# A nanobody on the strands and loops of a DUF6088 protein

The surface this nanobody covered on its target, a DUF6088 family protein from Bacteroidales, was a patch of largely hydrophobic strand and loop with charged residues around its rim.

Target sequence: MPSIEENILTAIKAKGRGSIFFPSDFTSYGEVKAIGKSLERLTAKGDIIRLARGIYLYPEIDTVLGLGILMPSGKATQL

Starting nanobody: DVQLQASGGGSVQAGGSLRLSCVASQNLSGRYIMGWYRQVPGSQRERVALIVIDFVLYAGSVEGRFTISRDNAKNSIYLQMNNLKPEDSAVYYCRASNGRTYWGQGTQVTVSS

Backbone model:
Amino acid sequence: MPSIEENILTAIKAKGRGSIFFPSDFTSYGEVKAIGKSLERLTAKGDIIRLARGIYLYPEIDTVLGLGILMPSGKATQL
Amino acid sequence: DVQLQASGGGSVQAGGSLRLSCVASQNLSGRYIMGWYRQVPGSQRERVALIVIDFVLYAGSVEGRFTISRDNAKNSIYLQMNNLKPEDSAVYYCRASNGRTYWGQGTQVTVSS
Repeated sequence: MPSIEENILTAIKAKGRGSIFFPSDFTSYGEVKAIGKSLERLTAKGDIIRLARGIYLYPEIDTVLGLGILMPSGKATQL
Repeated sequence: DVQLQASGGGSVQAGGSLRLSCVASQNLSGRYIMGWYRQVPGSQRERVALIVIDFVLYAGSVEGRFTISRDNAKNSIYLQMNNLKPEDSAVYYCRASNGRTYWGQGTQVTVSS
């Protein structure tokens, strides 16, 4: 059976890169703590970026910045 | 489908200012990354400024000179362009994304030296 984390990542990928997510988007997937842990793990693995508390981004790949993440394009700014 | 209309382009002398506007057909404030891109002929579009919620990102070449902002009541974003340089001349495009990308029509900005 797919884990909560796997189900969340599948849903994020289905939405597409350049999408914003909140933990409340996944309340039907499991308990609040399990959803939070899943989002932490996905962030740690580099699948998504945490913009702020409770705000996540599935980043676009920018070929000018390589396969890098939009936010760390040489500036410590939000996004 | 989301429709975007950009306006406010024009011709200005170097050092001048322009303000671009982009009106969306619906409220995009919560789930969309919105922004401005620009393109000169023969080059790919380049990112100028992005806004999502209250977070902004600028290209290094425009940081400190350009300001992106949003008016949710008008379903609009703006790009205030100050201290314009000839290298800022391009067609500017408004973009919105929520996993799917929507582009506005371009508006020409021409900066004379």

Numbering runs sequentially along each chain and follows no antibody scheme. All structures and binding outcomes here were computed, and none was measured.

At the start, the binder's Ile33 and Val52 rested on target Ile20, while CDR2 reached across to target Ala52, Ile55, Leu70 and Leu79. Binder Arg31, Arg47 and Arg95 formed salt bridges with target Asp25, Asp62 and Glu60, respectively. Each variant was made from the best design so far, the baseline, and compared with it. Each carried several substitutions, so attributing an outcome to any one is an inference.

## Around the target's Ser19 and Ile20

Following Val52→Leu + Ser97→Gln + Gly99→Gln, predicted binding was greatly reduced. Val52 had touched target Ile20, Ser97 had grazed target Arg17, Gly18 and Glu60, and the backbone of Gly99 had hydrogen-bonded to target Ser19. The variant could not be placed reliably. All three side chains grew, so crowding was a plausible cause.

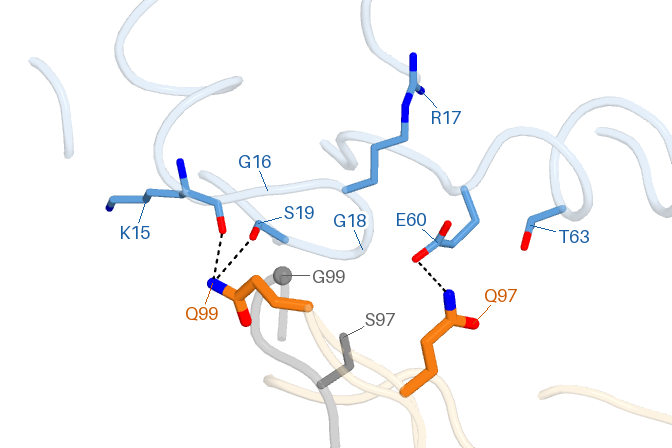
Gly99→Gln and Ser97→Gln near target Arg17, Gly18, Ser19 and Glu60, with old side chains gray, new ones orange and target residues blue. These views use one predicted model apiece and draw its polar contacts as dashes; some don't hold up in repeat predictions, and the text doesn't count them.

Ile53→Asp + Gly99→Ala left the nanobody a much weaker predicted binder, again without a dependable pose. Ile53 had lain against target Ile55, a poor neighbour for a carboxylate that needs water or a polar partner. Even alanine's methyl may also have disturbed the backbone's approach to target Ser19.

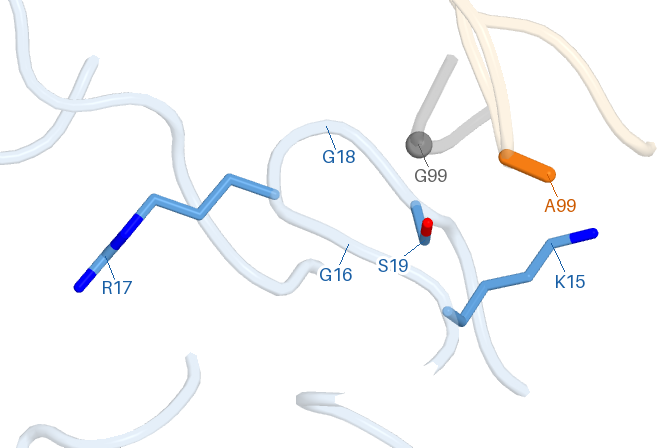
Gly99→Ala laid onto the earlier pose, beside target Lys15 through Ser19.

Put simply, Arg31→Lys + Ile33→Ser + Val56→Leu made the binder stick less tightly in the prediction, and its position became uncertain. Lysine kept the charge but lacked the flat guanidinium of Arg31, which had contacted target Phe22 and paired with Asp25. Serine could hardly replace Ile33 against target Gly18, Ile20 and Leu57. Val56 had only brushed target Thr77.

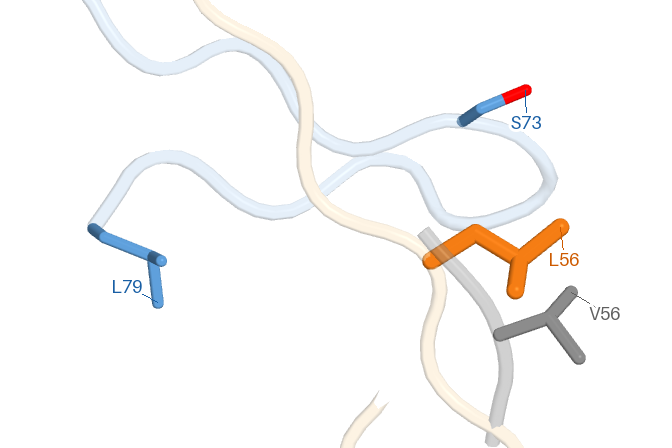
Val56→Leu near target Ser73 and Leu79.

Relative to the baseline, Arg31→Tyr + Phe55→Ile + Asn98→Asp greatly weakened the predicted association. No trustworthy complex emerged, but tyrosine could not have kept the salt bridge to target Asp25. The other substitutions put a β-branched residue where Phe55 had met target Ala52, and a charge where the backbone of Asn98 had bonded to target Ser19.

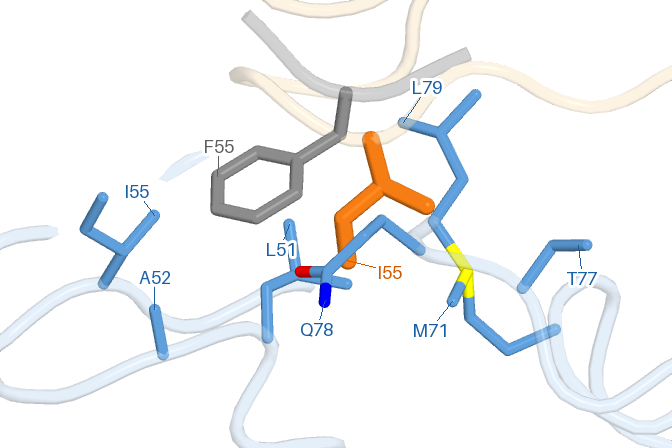
Phe55→Ile laid onto the earlier pose, near target Leu51, Ala52, Ile55 and Met71.

For Ile33→Val + Gly99→Asp, predicted affinity declined from the baseline, with no well-defined binding mode. Valine shortened the side chain covering target Gly18, Ile20 and Leu57. Aspartate added bulk and charge beside target Ser19, where glycine's flexibility may have mattered.

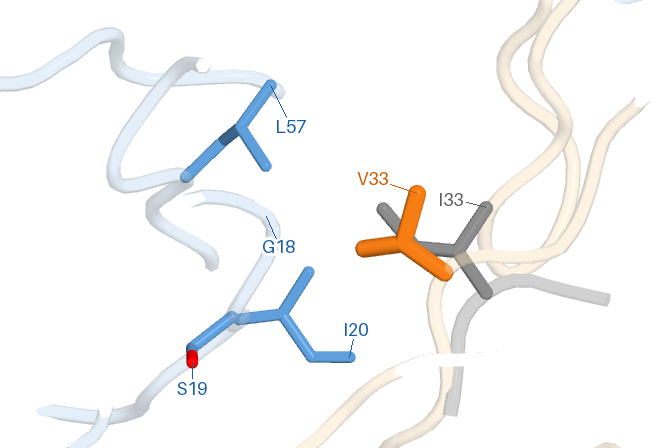
Ile33→Val beside target Gly18, Ser19, Ile20 and Leu57.

Following Arg31→Ala + Val52→Leu + Ile53→Met, computed binding fell sharply and the pose was unresolved. Alanine removed the side chain that had engaged target Phe22 and Asp25. The other two substitutions kept hydrophobic groups for target Ile20 and Ile55 but changed their shapes. The starting design remained the baseline.

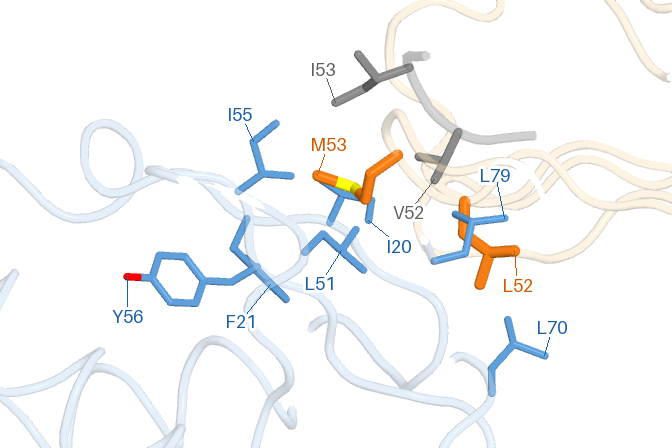
Val52→Leu and Ile53→Met laid onto the earlier pose, near target Ile20, Leu51 and Ile55.

## The loop around target Leu70 and the CDR3 edge

Gly30→Ala + Leu57→Tyr left the nanobody a stronger predicted binder, and both substitutions were carried forward. Ala30 grazed target Ile20, where glycine had made no lasting contact. Tyr57 only brushed target Leu70, whereas leucine had packed against both Leu70 and Leu79, so the local contacts did not explain the gain. A resettling of CDR3 may have contributed, since the backbones of binder Asn98 and Gly99 now bonded to target Lys15 and Gly18.

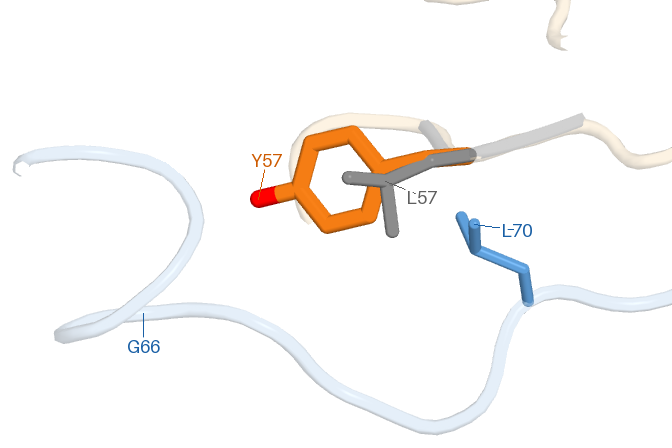
Leu57→Tyr near target Gly66 and Leu70, with the old binder laid onto the new pose.

Ile33→Thr + Asn98→Gly + Gly99→Val was predicted to make the binder stick far less tightly, and it yielded no reliable pose. Threonine brought a hydroxyl to the nonpolar contact with target Gly18 and Ile20. The other two substitutions shifted the glycine along CDR3, probably changing the backbone shape that had reached target Lys15 and Gly18.

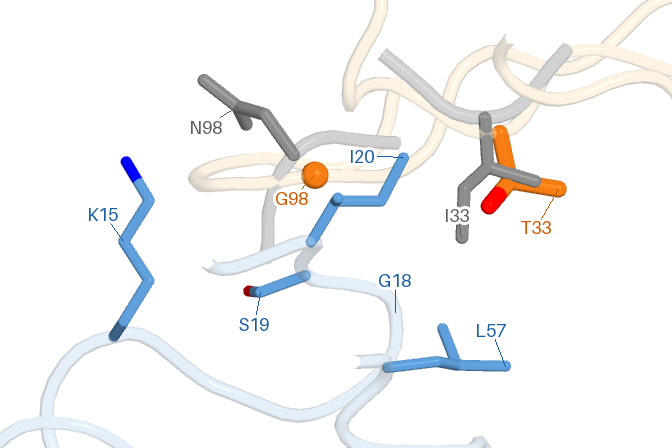
Ile33→Thr and Asn98→Gly laid onto the earlier pose, near target Lys15, Gly18 and Ile20.

## CDR2 and the patch around target Ile55

Relative to the baseline, Ile53→Leu + Asp54→Asn + Phe55→Leu strengthened the predicted association, and this variant became the new baseline. Leu53 kept target Ile20 and Ile55 and added Phe22. Asp54 had skimmed target Pro72 and Ser73, whereas Asn54 made a main-chain hydrogen bond with target Leu79. Leu55 retained target Leu51 and Ala52, exchanging Met71 and Pro72 for Ile55, Ala76 and Gln78.

Binder Arg31 also gained target Ile20. A closer fit of CDR2 apparently outweighed the loss of the two CDR3 bonds to target Lys15 and Gly18.

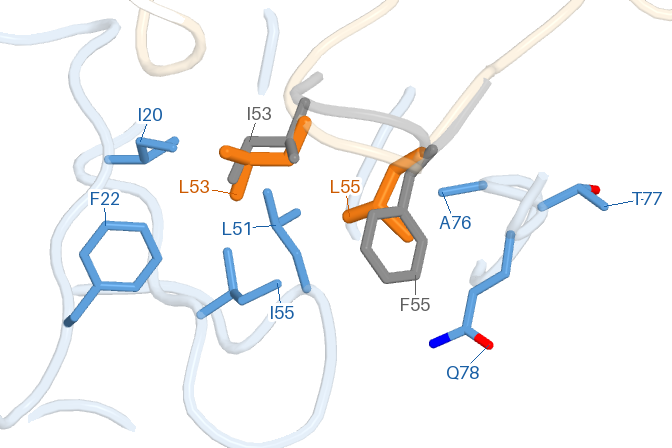
Phe55→Leu and Ile53→Leu near target Ile20, Phe22, Leu51 and Ile55, with the old binder laid onto the new pose.

With Val52→Phe + Asn54→Thr, predicted affinity dropped far below the baseline. Phe52 added target Ile55 to the existing Ile20 contact, and Thr54 kept the bond to target Leu79 while adding one to Gln78. However, binder Arg31 left target Ile20 and Ser97 lost a bond to target Gly18, although Asn98 regained target Ser19. The larger ring may have displaced its neighbours, but the contacts did not account for so large a fall.

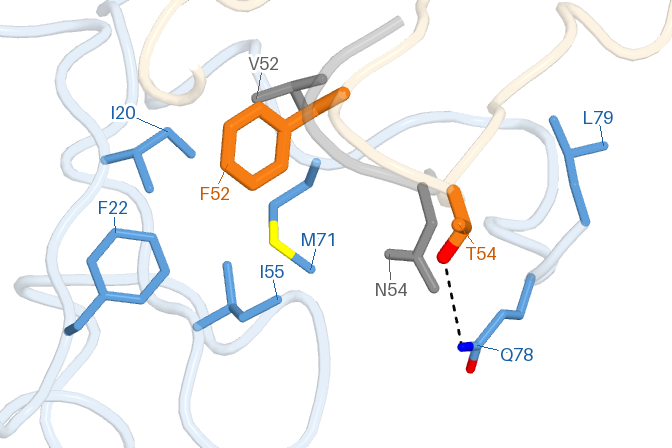
Asn54→Thr and Val52→Phe near target Ile20, Ile55, Gln78 and Leu79.

Following Tyr57→Trp + Ser97→Arg, modelled binding was reduced. Tyrosine had by now settled against target Leu70, but tryptophan found no stable partner. Arg97 traded serine's bond to the backbone of target Gly18 for one to Arg17, and formed a salt bridge with target Glu60. Meanwhile binder Arg31 and Leu53 both lost target Ile20, suggesting that the new ion pair could not compensate for poorer packing.

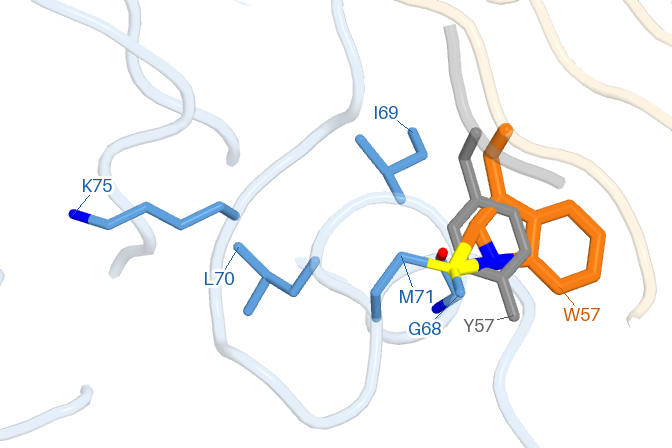
Tyr57→Trp beside target Ile69, Leu70, Met71 and Lys75.

Ile33→Val + Leu53→Lys left the nanobody a far weaker predicted binder. Val33 kept target Ile20 and Leu67 but no longer reached Gly18, which also lost its bond from binder Ser97. Lys53 still lay against target Phe22 and Ile55 but gave up Ile20. As with aspartate earlier, a charge probably suited this hydrophobic patch poorly.

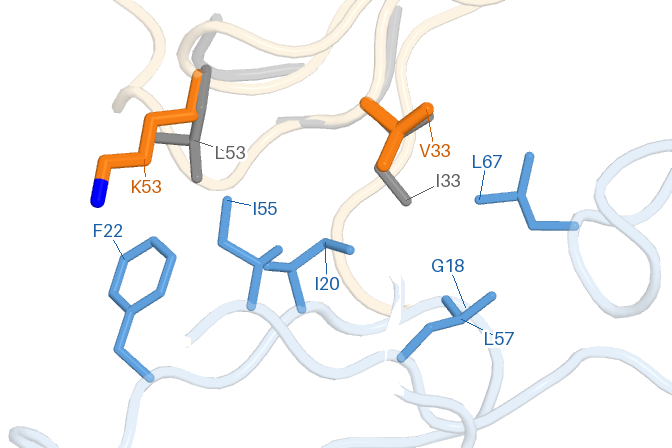
Ile33→Val and Leu53→Lys near target Gly18, Ile20, Phe22 and Ile55.

Put simply, Leu50→Met + Leu53→Phe + Ser97→Val made the binder stick more tightly in the prediction, and all three entered the baseline. Phe53 met the same target residues as leucine, Ile20, Phe22 and Ile55, and its broad ring plausibly covered them better. Val97 replaced a hydrogen bond to target Gly18 with nonpolar packing on that residue, whose lack of a side chain allows a close approach. Met50 lost leucine's contacts with target Leu67 and Met71, so it may have been a passenger. Binder Val52 moved from target Ile20 to Leu51.

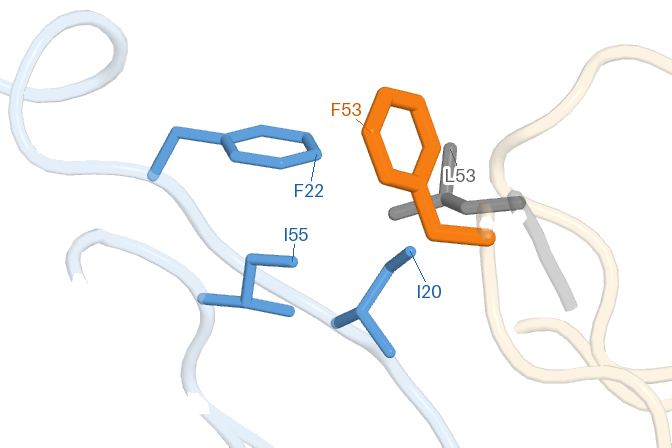
Leu53→Phe against target Ile20, Phe22 and Ile55.

## Target Leu51 and the stretch from Met71 to Leu79

Relative to this baseline, Tyr57→Leu + Asn98→Leu severely weakened the predicted association and left the complex ill-defined. Tyr57 had come to rest on target Met71, Pro72 and Ala76, while Asn98 only skirted target Gly18 and Ser19. Losing the ring was a plausible cause, though leucine could also have altered CDR3.

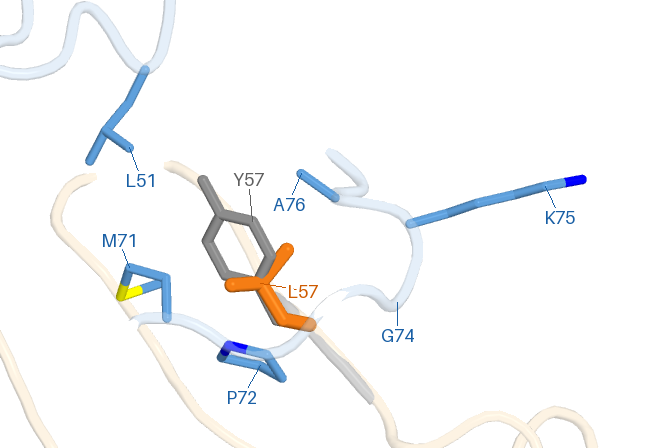
Tyr57→Leu laid onto the earlier pose, near target Met71, Pro72 and Ala76.

For Leu55→Val + Tyr57→Leu, predicted affinity showed a steep decline. The shorter Val55 touched target Ala76 instead of Leu51 and Ala52, and binder Val52 slipped from target Leu51 back to Ile20. Leu57 contacted target Pro72, Gly74, Lys75 and Ala76 but lost Met71. CDR2 seemed to have let go of the hydrophobic surface around target Leu51, and touching more of the loop did not make up for it.

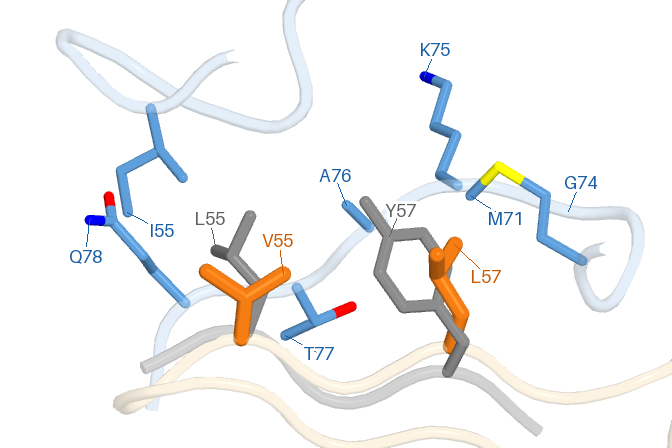
Tyr57→Leu and Leu55→Val near target Ile55, Met71, Lys75 and Ala76.

Following Leu55→Glu + Val97→Thr, predicted binding was reduced. Thr97 packed against target Gly18 as valine had, but Glu55 abandoned target Leu51 and Ala52, and the pose shifted. Binder Arg31 lost target Ile20, and Arg47 exchanged a bond to the backbone of target Ile69 for a salt bridge with Asp62. The likelier culprit was the carboxylate facing a nonpolar surface.

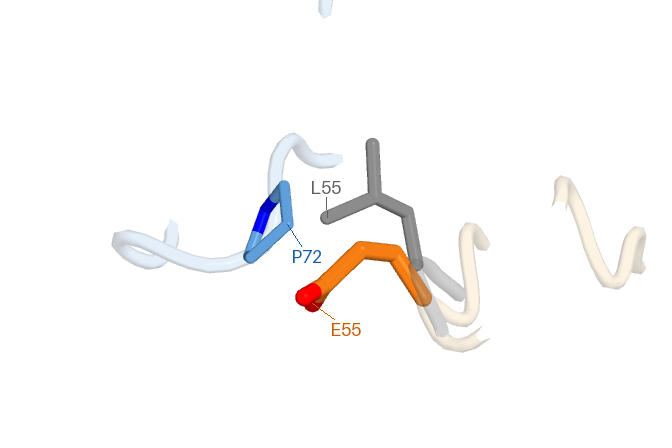
Leu55→Glu near target Pro72, with the old binder laid onto the new pose.

Arg31→Phe + Asn54→Trp + Asn98→Ser left the nanobody a much weaker predicted binder with no credible pose. Phenylalanine could not reproduce arginine's combination of packing on target Ile20 and Phe22 and pairing with Asp25. Tryptophan may have crowded the main-chain bond to target Leu79, while Asn98 had little direct contact to lose.

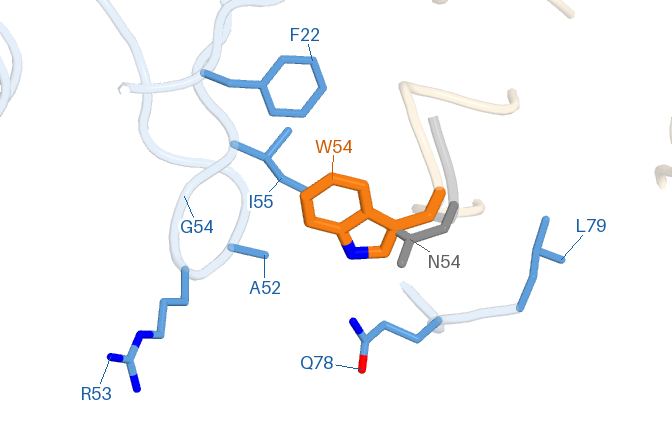
Asn54→Trp laid onto the earlier pose, near target Ile55, Gln78 and Leu79.

## The rim at target Lys15 and Glu60

Ala30→Gly + Val97→Asn + Thr101→Leu was predicted to make the binder stick less tightly. Gly30 and Leu101 lost their predecessors' light contacts with target Ile20 and Glu60, respectively. Asn97 stayed on target Gly18 and added hydrogen bonds to Glu60 and the Arg17 backbone, while binder Arg47 left target Ile69 to pair with Glu60. Binder Ile33 and Val52, however, came off target Ile20 and Leu51. Polar gains again seemed insufficient to offset lost packing.

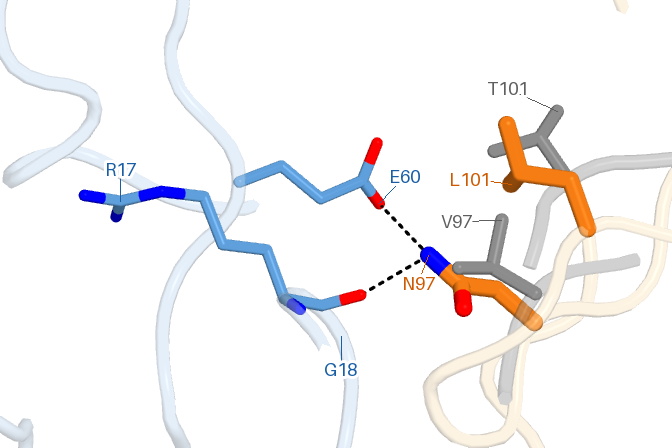
Val97→Asn and Thr101→Leu near target Arg17, Gly18 and Glu60.

Relative to the baseline, Ile33→Met + Met50→Leu + Asn98→Asp weakened the predicted association. Leu50 picked up target Leu67, Leu70 and Met71, and Asp98 formed a salt bridge with target Lys15. But Met33 touched target Leu67 in place of Ile20, binder Arg31 swapped packing on that same Ile20 for a bond to its backbone, and Val52 lost target Leu51. The contacts gained at the periphery were apparently worth less than those surrendered.

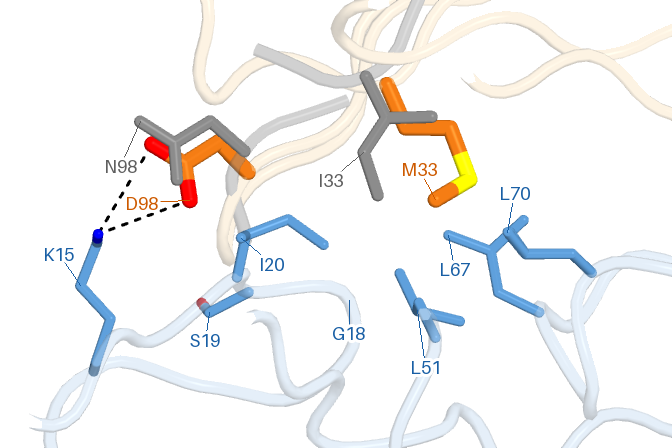
Ile33→Met and Asn98→Asp near target Lys15, Ile20 and Leu67.

## What the target wants from a binder

The best design carried Gly30→Ala + Leu50→Met + Ile53→Phe + Asp54→Asn + Phe55→Leu + Leu57→Tyr + Ser97→Val. It was predicted to bind far better than the start, although its modelled interface was only moderately certain.

Final nanobody: DVQLQASGGGSVQAGGSLRLSCVASQNLSARYIMGWYRQVPGSQRERVAMIVFNLVYYAGSVEGRFTISRDNAKNSIYLQMNNLKPEDSAVYYCRAVNGRTYWGQGTQVTVSS

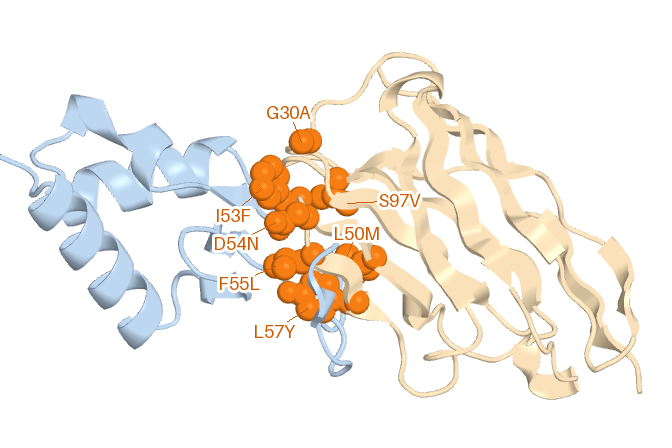
The whole final complex, with the target pale blue, the binder pale orange and side chains that differ from the start as orange spheres.

The predictions favored well-fitted hydrophobic cover of target Ile20, Phe22, Leu51, Ala52 and Ile55. On the binder, that meant isoleucine at 33, a compact valine at 52, phenylalanine (or leucine) at 53 and leucine at 55. Tyrosine at 57 suited target Met71, Pro72 and Ala76, and valine at 97 suited target Gly18.

The favored polar anchors were binder Arg31 on target Asp25, Arg95 on target Glu60 and Arg47 on the backbone of target Ile69. Binder Asn54 and Val56 made main-chain bonds to target Leu79 and Thr77, and the Gly99 backbone bonded to target Ser19.

Every variant that replaced Arg31, Ile33, Val52 or Gly99 fared worse, though always alongside other substitutions. The predictions also disfavored charge at binder positions 53 and 55, and any new salt bridge or hydrogen bond at the rim that came at the expense of packing on target Ile20 and Leu51.